# Nanobody mutations against a DUF2442 domain-containing protein

The target is a DUF2442 domain-containing protein from Bacillota.

Target sequence: MTGDIVRAQPLEDTILEIEYENGEVRVVNITPFLKGSLFEPLKNDSFFRKVFVNEETGTITWPNGADLCPDVLYMHSVPVSYTQKTGRVHRSSSKTGRVQP

Starting nanobody binder, numbered sequentially along the chain: QVQLQESGGGLVQPGGSLRLSCAASGRTFILIAGSWFRQAPGKEREFVAVALLDSGQSFYADSVQGRFTVSRDDAKNTVYLQMNSLKPEDTAVYYCAIVATPRGLLHGMYWGQGTQVTVSA

Folding the sequences together gives this model.
Amino acid sequence: MTGDIVRAQPLEDTILEIEYENGEVRVVNITPFLKGSLFEPLKNDSFFRKVFVNEETGTITWPNGADLCPDVLYMHSVPVSYTQKTGRVHRSSSKTGRVQP
Amino acid sequence: QVQLQESGGGLVQPGGSLRLSCAASGRTFILIAGSWFRQAPGKEREFVAVALLDSGQSFYADSVQGRFTVSRDDAKNTVYLQMNSLKPEDTAVYYCAIVATPRGLLHGMYWGQGTQVTVSA
């Protein structure tokens, strides 16, 4: 089970880069999800690139109300990177120990 | 912040026409898309039409394709929905929504309060 999506960036074709609230960055090709009339406009590049994050639901959505579930996207994505999401305290995990950077 | 006001709804006979208007006002923002949705009693809200403001392209739900036309007037910050050949199943509250970016790349969707369209058989 994943958390909310906090950033979505269209890449080429129907590929998205998505970032989850835990800092994971993943890439997903959404072609398999383009089923039904509501998703047909996503085959148009100008429409596809209008994707945005719905901050209330933590999902990604398009101007016609199409959206995709974060868990489904995660299961079909591949990892690209994992950024450490630290708050102001930075964790530092061990501030006194071996502090990174 | 951004406010939308729909107008133009009303009662019409089957086969008739109506034109809905959606005027956007508020602080400065960049309009990305204008959309129309509708909700009949007891049903979920459904997509009707969308116009992309940069490319001028429009997309429609299958149920309204060929009968409805979405358009806009940039000088008035207004999006329109021309509804022709209306049927009783078009009866619903129609909502305008806009996708806008106040600054940066994040888009937000903003909704009007709705206008009733009734097509009486």

All structures and binding outcomes here come from computation, and none has been measured.

## Step 1. p.Asp54Arg

In the starting design, CDR2 residue Asp54 forms a salt bridge with Lys50, on a helix of the target. Replacing it with arginine is predicted to diminish binding sharply, so the starting design remains the running best. The variant cannot be placed reliably on the target. Charge reversal is the likely cause, since it removes the salt bridge and would bring two positive groups together.

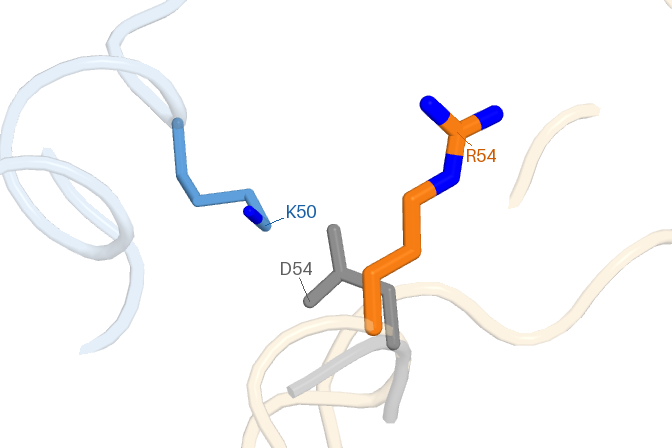
The p.Asp54Arg variant is laid onto the earlier pose near target Lys50, with the old side chain gray, the new one orange and target residues blue. Each close-up shows one of several predicted models, with close polar atoms joined by dashes; the text counts only contacts that most of the models share.

## Step 2. p.Ala33Ser

Ala33, in the binder's CDR1, rests against Pro63 in a target loop. Serine here is predicted to diminish binding greatly and is not kept. No dependable binding arrangement emerges. Although serine adds only a hydroxyl, burying that polar group against a proline ring, without a hydrogen-bond partner, may be costly.

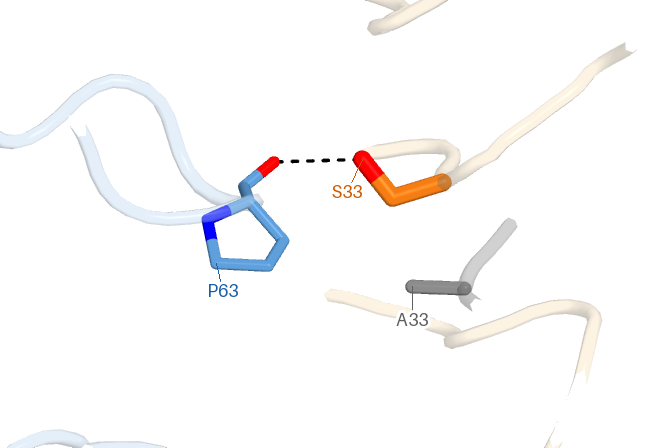
The p.Ala33Ser mutation is shown with target Pro63.

## Step 3. p.Gln57Lys

Gln57 of CDR2 only grazes target Asn44 and Ser46. The change to lysine is predicted to diminish binding, and the running best stands. Lys57 retains just a faint contact with Asn44. So small a difference in contacts explains little, though added positive charge may be unwelcome on the CDR that faces target Lys50.

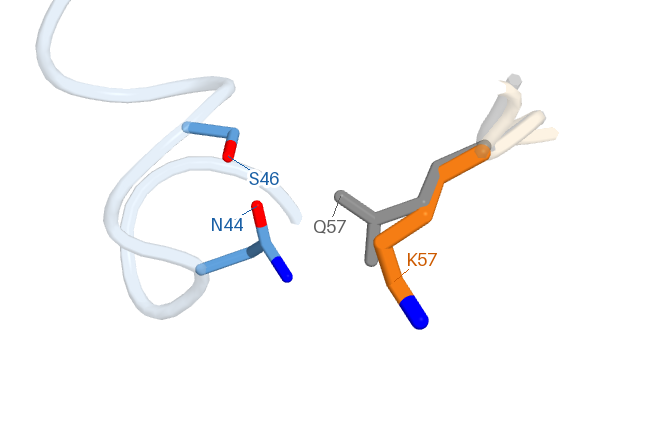
The p.Gln57Lys mutation appears beside target Asn44 and Ser46.

## Step 4. p.Leu52Met

The binder's Leu52, also in CDR2, lies against the target's helical residues Ser46 and Phe47. Methionine is predicted to diminish binding, so leucine stays. Met52 keeps the contact with target Phe47, loses Ser46 and reaches Lys50 and Pro63. Touching more residues brings no predicted gain, perhaps because the flexible side chain shifts away from Ser46 and fits the helix less well.

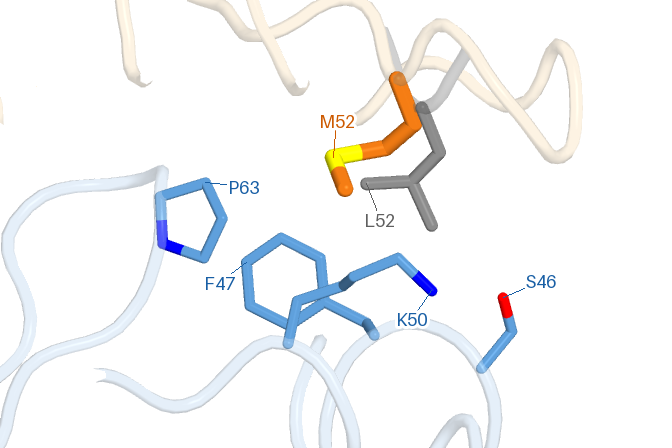
The p.Leu52Met mutation is drawn with target Ser46, Phe47, Lys50 and Pro63.

## Step 5. p.Val99Leu

Val99, in CDR3, contacts target Pro63 and the strand residue Phe52. Lengthening it to leucine is predicted to boost binding, and this variant becomes the running best. Leu99 sits against target Phe52 but gives up Pro63. The longer hydrophobic side chain may cover the aromatic ring more effectively, although the contacts alone do not establish this.

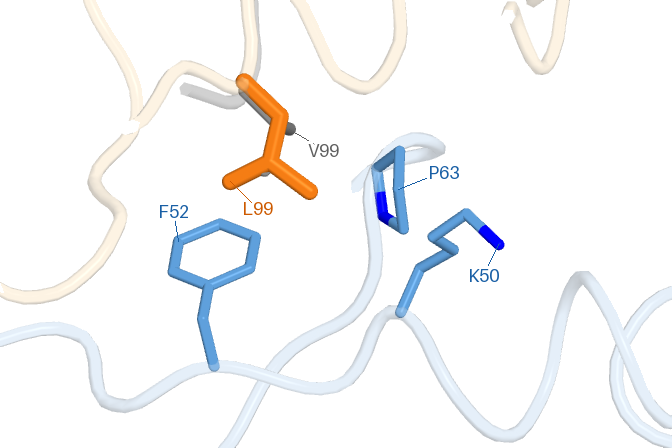
For p.Val99Leu, the old binder is laid onto the new pose, with target Lys50, Phe52 and Pro63 drawn.

## Step 6. p.Leu105Gly

CDR3 residue Leu105 brushes Thr96 near the target's C terminus. Removing its side chain is predicted to boost binding, and Gly105 is carried forward. The glycine makes no persistent target contact, and the binder's His107 also loses its packing against target Phe52. These losses do not account for the improvement; one possibility is that glycine lets CDR3 adopt a less strained shape.

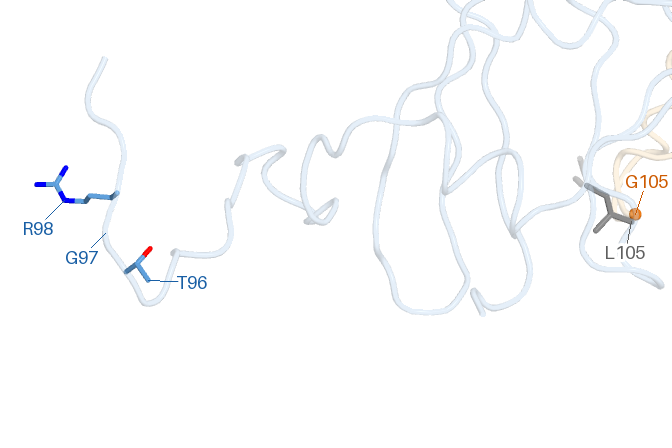
The p.Leu105Gly mutation is shown with target Thr96, Gly97 and Arg98.

## Step 7. p.Ile32Leu, p.Thr101Glu and p.His107Pro

Ile32 in CDR1 leans on target Lys50. In CDR3, Thr101 has no lasting target contact, and His107 now only skims target Phe52. Together, the three mutations are predicted to boost binding, and all enter the running best. Leu32 still meets Lys50, Glu101 makes no consistent contact, and Pro107 skims Phe52 as histidine did. The contacts thus leave the gain unexplained. Proline might stiffen the loop, or leucine might fit the lysine's hydrocarbon stem better, but no single mutation can be credited.

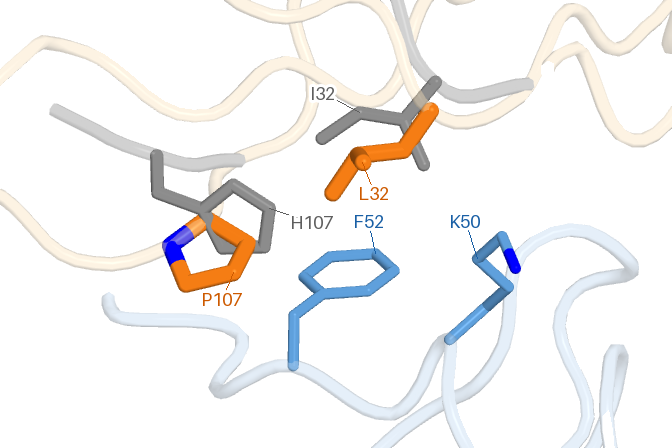
The p.Ile32Leu and p.His107Pro mutations appear with target Lys50 and Phe52.

## Step 8. p.Ser35Lys

Ser35, at the end of CDR1, hydrogen-bonds to the backbone of target Pro63. With lysine in its place, binding is predicted to diminish steeply, and the mutation is dropped. The variant has no convincing bound orientation. Serine's short reach implies a close approach to the target loop, probably leaving no room for a long, charged side chain.

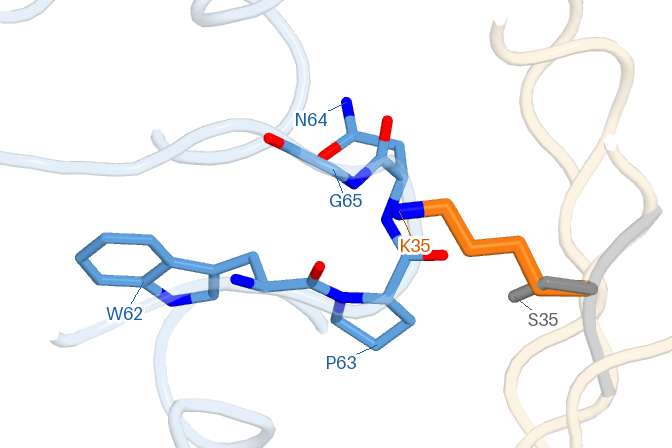
The p.Ser35Lys variant is overlaid on the earlier pose, with target Trp62, Pro63, Asn64 and Gly65.

## Step 9. p.Ala33Gly

The methyl group of the binder's Ala33 contacts target Pro63. Deleting it is predicted to diminish binding, so alanine is retained. Gly33 has no stable contact with the target. Together with the serine result, this suggests that the small nonpolar group usefully fills the space beside the proline.

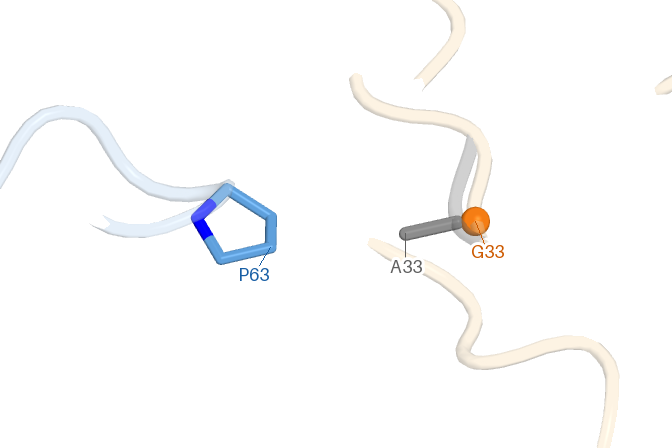
The p.Ala33Gly mutation is shown next to target Pro63.

## Step 10. p.Ser35Gln, p.Leu52Pro and p.Phe59Trp

In the running best, Ser35 hydrogen-bonds to the target's Pro63 backbone, while Leu52 contacts target Ser46, Phe47 and Lys50. Phe59, in CDR2, lies against target Pro41, Asn44 and Phe47. This combination is predicted to diminish binding severely, and none of it is kept. The placement of the variant is uncertain. Glutamine could crowd the Pro63 loop, proline could distort the binder's CDR2 strand, and tryptophan could be too bulky, but their effects cannot be separated.

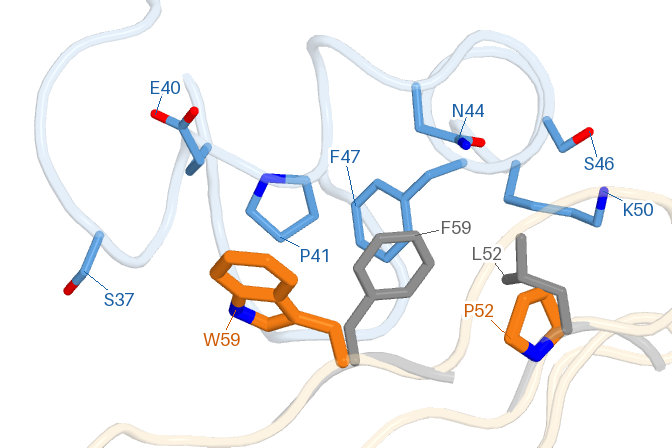
The p.Phe59Trp and p.Leu52Pro mutations are laid onto the earlier pose, with target Ser37, Glu40, Pro41, Asn44, Ser46, Phe47 and Lys50.

## Step 11. p.Phe59Leu

The ring of the binder's Phe59 covers target Pro41, Asn44 and Phe47. Substituting leucine is predicted to diminish binding drastically, which leaves the running best unchanged. No trustworthy model of the complex results. Hydrophobicity alone appears insufficient, as leucine lacks the broad, flat face that suits neighboring proline and phenylalanine rings.

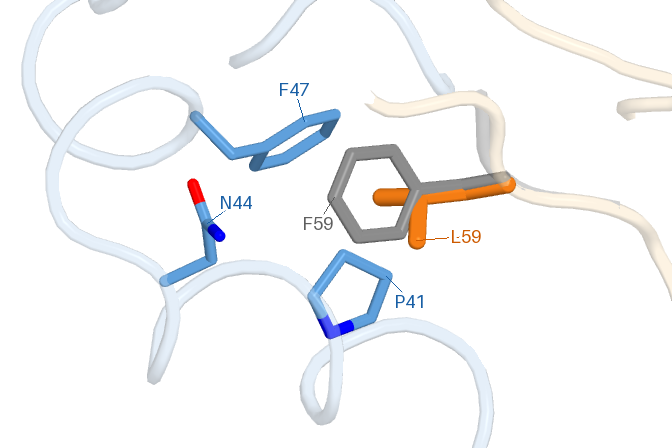
The p.Phe59Leu variant is superimposed on the earlier pose, with target Pro41, Asn44 and Phe47.

## Step 12. p.Ala33Tyr

Here the binder's Ala33, which sits against target Pro63, becomes tyrosine. Binding is predicted to diminish greatly, and Ala33 stays. The variant finds no reliable position on the target, probably because its ring overfills a tight space. Smaller, more polar and larger replacements all fare worse than alanine.

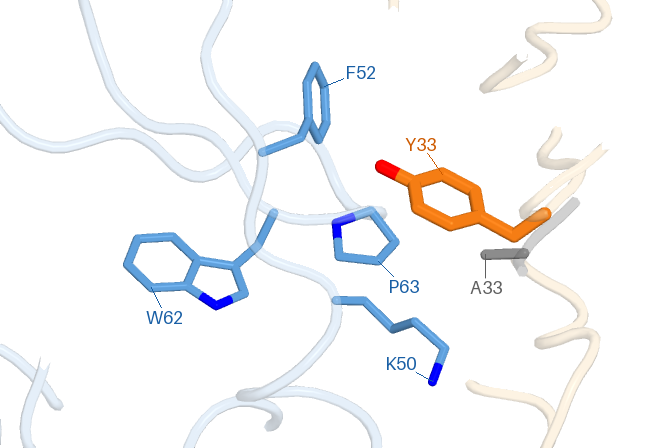
The p.Ala33Tyr mutation is drawn with target Lys50, Phe52, Trp62 and Pro63.

## Step 13. p.Leu52Glu

The binder's Leu52 makes packing contacts with target Ser46, Phe47 and Lys50. Glutamate is predicted to leave binding essentially unchanged and is not adopted. Glu52 keeps all three contacts, adds hydrogen bonds to Ser46 and the Phe47 backbone, and forms a salt bridge with Lys50. The binder's Val50 also comes to rest against target Phe47. The new polar bonds may merely repay the cost of stripping water from a carboxylate. Unlike methionine, both leucine and glutamate contact Ser46.

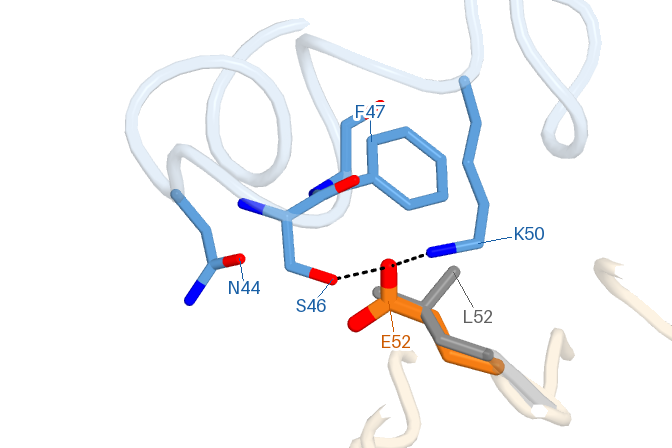
The p.Leu52Glu mutation appears among target Asn44, Ser46, Phe47 and Lys50.

## Step 14. p.Gly108Met

Gly108 of CDR3 has only a glancing contact with target Phe52. Methionine is predicted to have little effect on binding, so glycine remains. Met108 makes no sustained target contact, which suggests that its added bulk lies outside the interface.

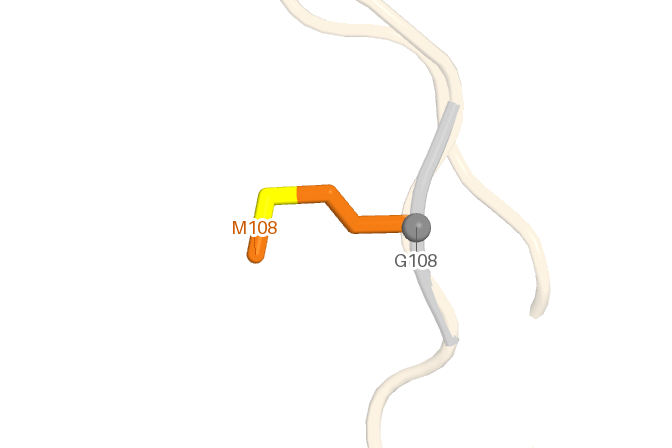
For p.Gly108Met, the old binder is laid onto the new pose, with no target residue close enough to be drawn.

## Step 15. p.Asp54Tyr

The binder's Asp54 still forms its salt bridge with target Lys50. Exchanging it for tyrosine is predicted to diminish binding sharply, and aspartate is kept. The bound arrangement cannot be modelled with confidence. Because neutral tyrosine fares poorly as well as arginine, charge repulsion is unlikely to be the whole explanation. Both replacements lose the salt bridge and add bulk.

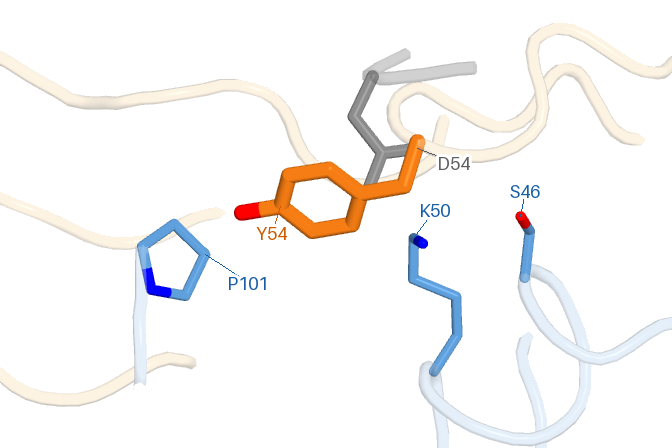
The p.Asp54Tyr variant is placed on the earlier pose, with target Ser46, Lys50 and Pro101.

## Step 16. p.Val50Thr

Val50, in the binder's CDR2, lightly touches target Phe47 and Pro63. With the similarly shaped threonine, predicted binding is about the same, and the running best is retained. Thr50 gains a hydrogen bond to the target's Pro63 backbone. As in step 13, the price of burying a polar group may cancel the benefit of a new bond.

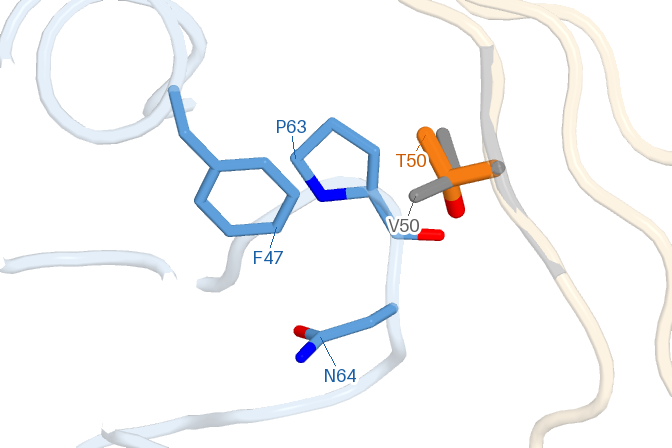
The p.Val50Thr mutation is shown with target Phe47, Pro63 and Asn64.

## Final design and the target's preferences

The overall best is the design from step 7, carrying p.Ile32Leu, p.Val99Leu, p.Thr101Glu, p.Leu105Gly and p.His107Pro. These mutations together are predicted to boost binding greatly over the start, and the interface is modelled with confidence.

Final binder sequence: QVQLQESGGGLVQPGGSLRLSCAASGRTFILLAGSWFRQAPGKEREFVAVALLDSGQSFYADSVQGRFTVSRDDAKNTVYLQMNSLKPEDTAVYYCAILAEPRGGLPGMYWGQGTQVTVSA

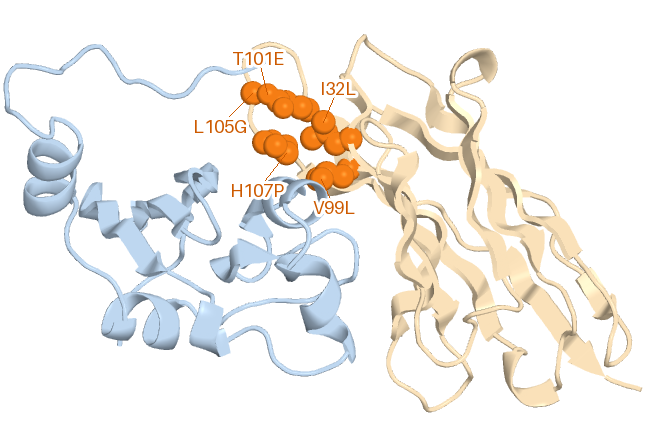
The whole final complex shows the target in pale blue and the binder in pale orange, with side chains that differ from the start as orange spheres.

Along the target's helical surface, the predictions favor a compact acidic residue at binder position 54, paired with target Lys50, and phenylalanine at position 59, against target Pro41, Asn44 and Phe47. Binder position 52 accepts leucine or glutamate, both of which span target Ser46, Phe47 and Lys50, while the binder's Leu32 also contacts that lysine.

At the target's Pro63 loop, small side chains are favored: nonpolar alanine at binder position 33 and hydrogen-bonding serine at 35. The binder's framework residues, never varied here, supply further aromatic packing, with Phe37 against target Asn64 and Gly65, and Phe47 against target Leu38 and Asn64. In CDR3, leucine is preferred to valine at position 99 and contacts target Lys50 and Phe52 in the final model. The binder's Met109, also never varied, lies against target Phe52 and Pro63. Glycine is favored over leucine at binder position 105, despite making no lasting contact.

The predictions argue against bulk at binder positions 33 and 35, serine or glycine at 33, methionine at 52, lysine at 57 and leucine at 59. They also disfavor giving up the Asp54 salt bridge, whereas extra polar bonds from positions 50 or 52 bring no clear predicted gain.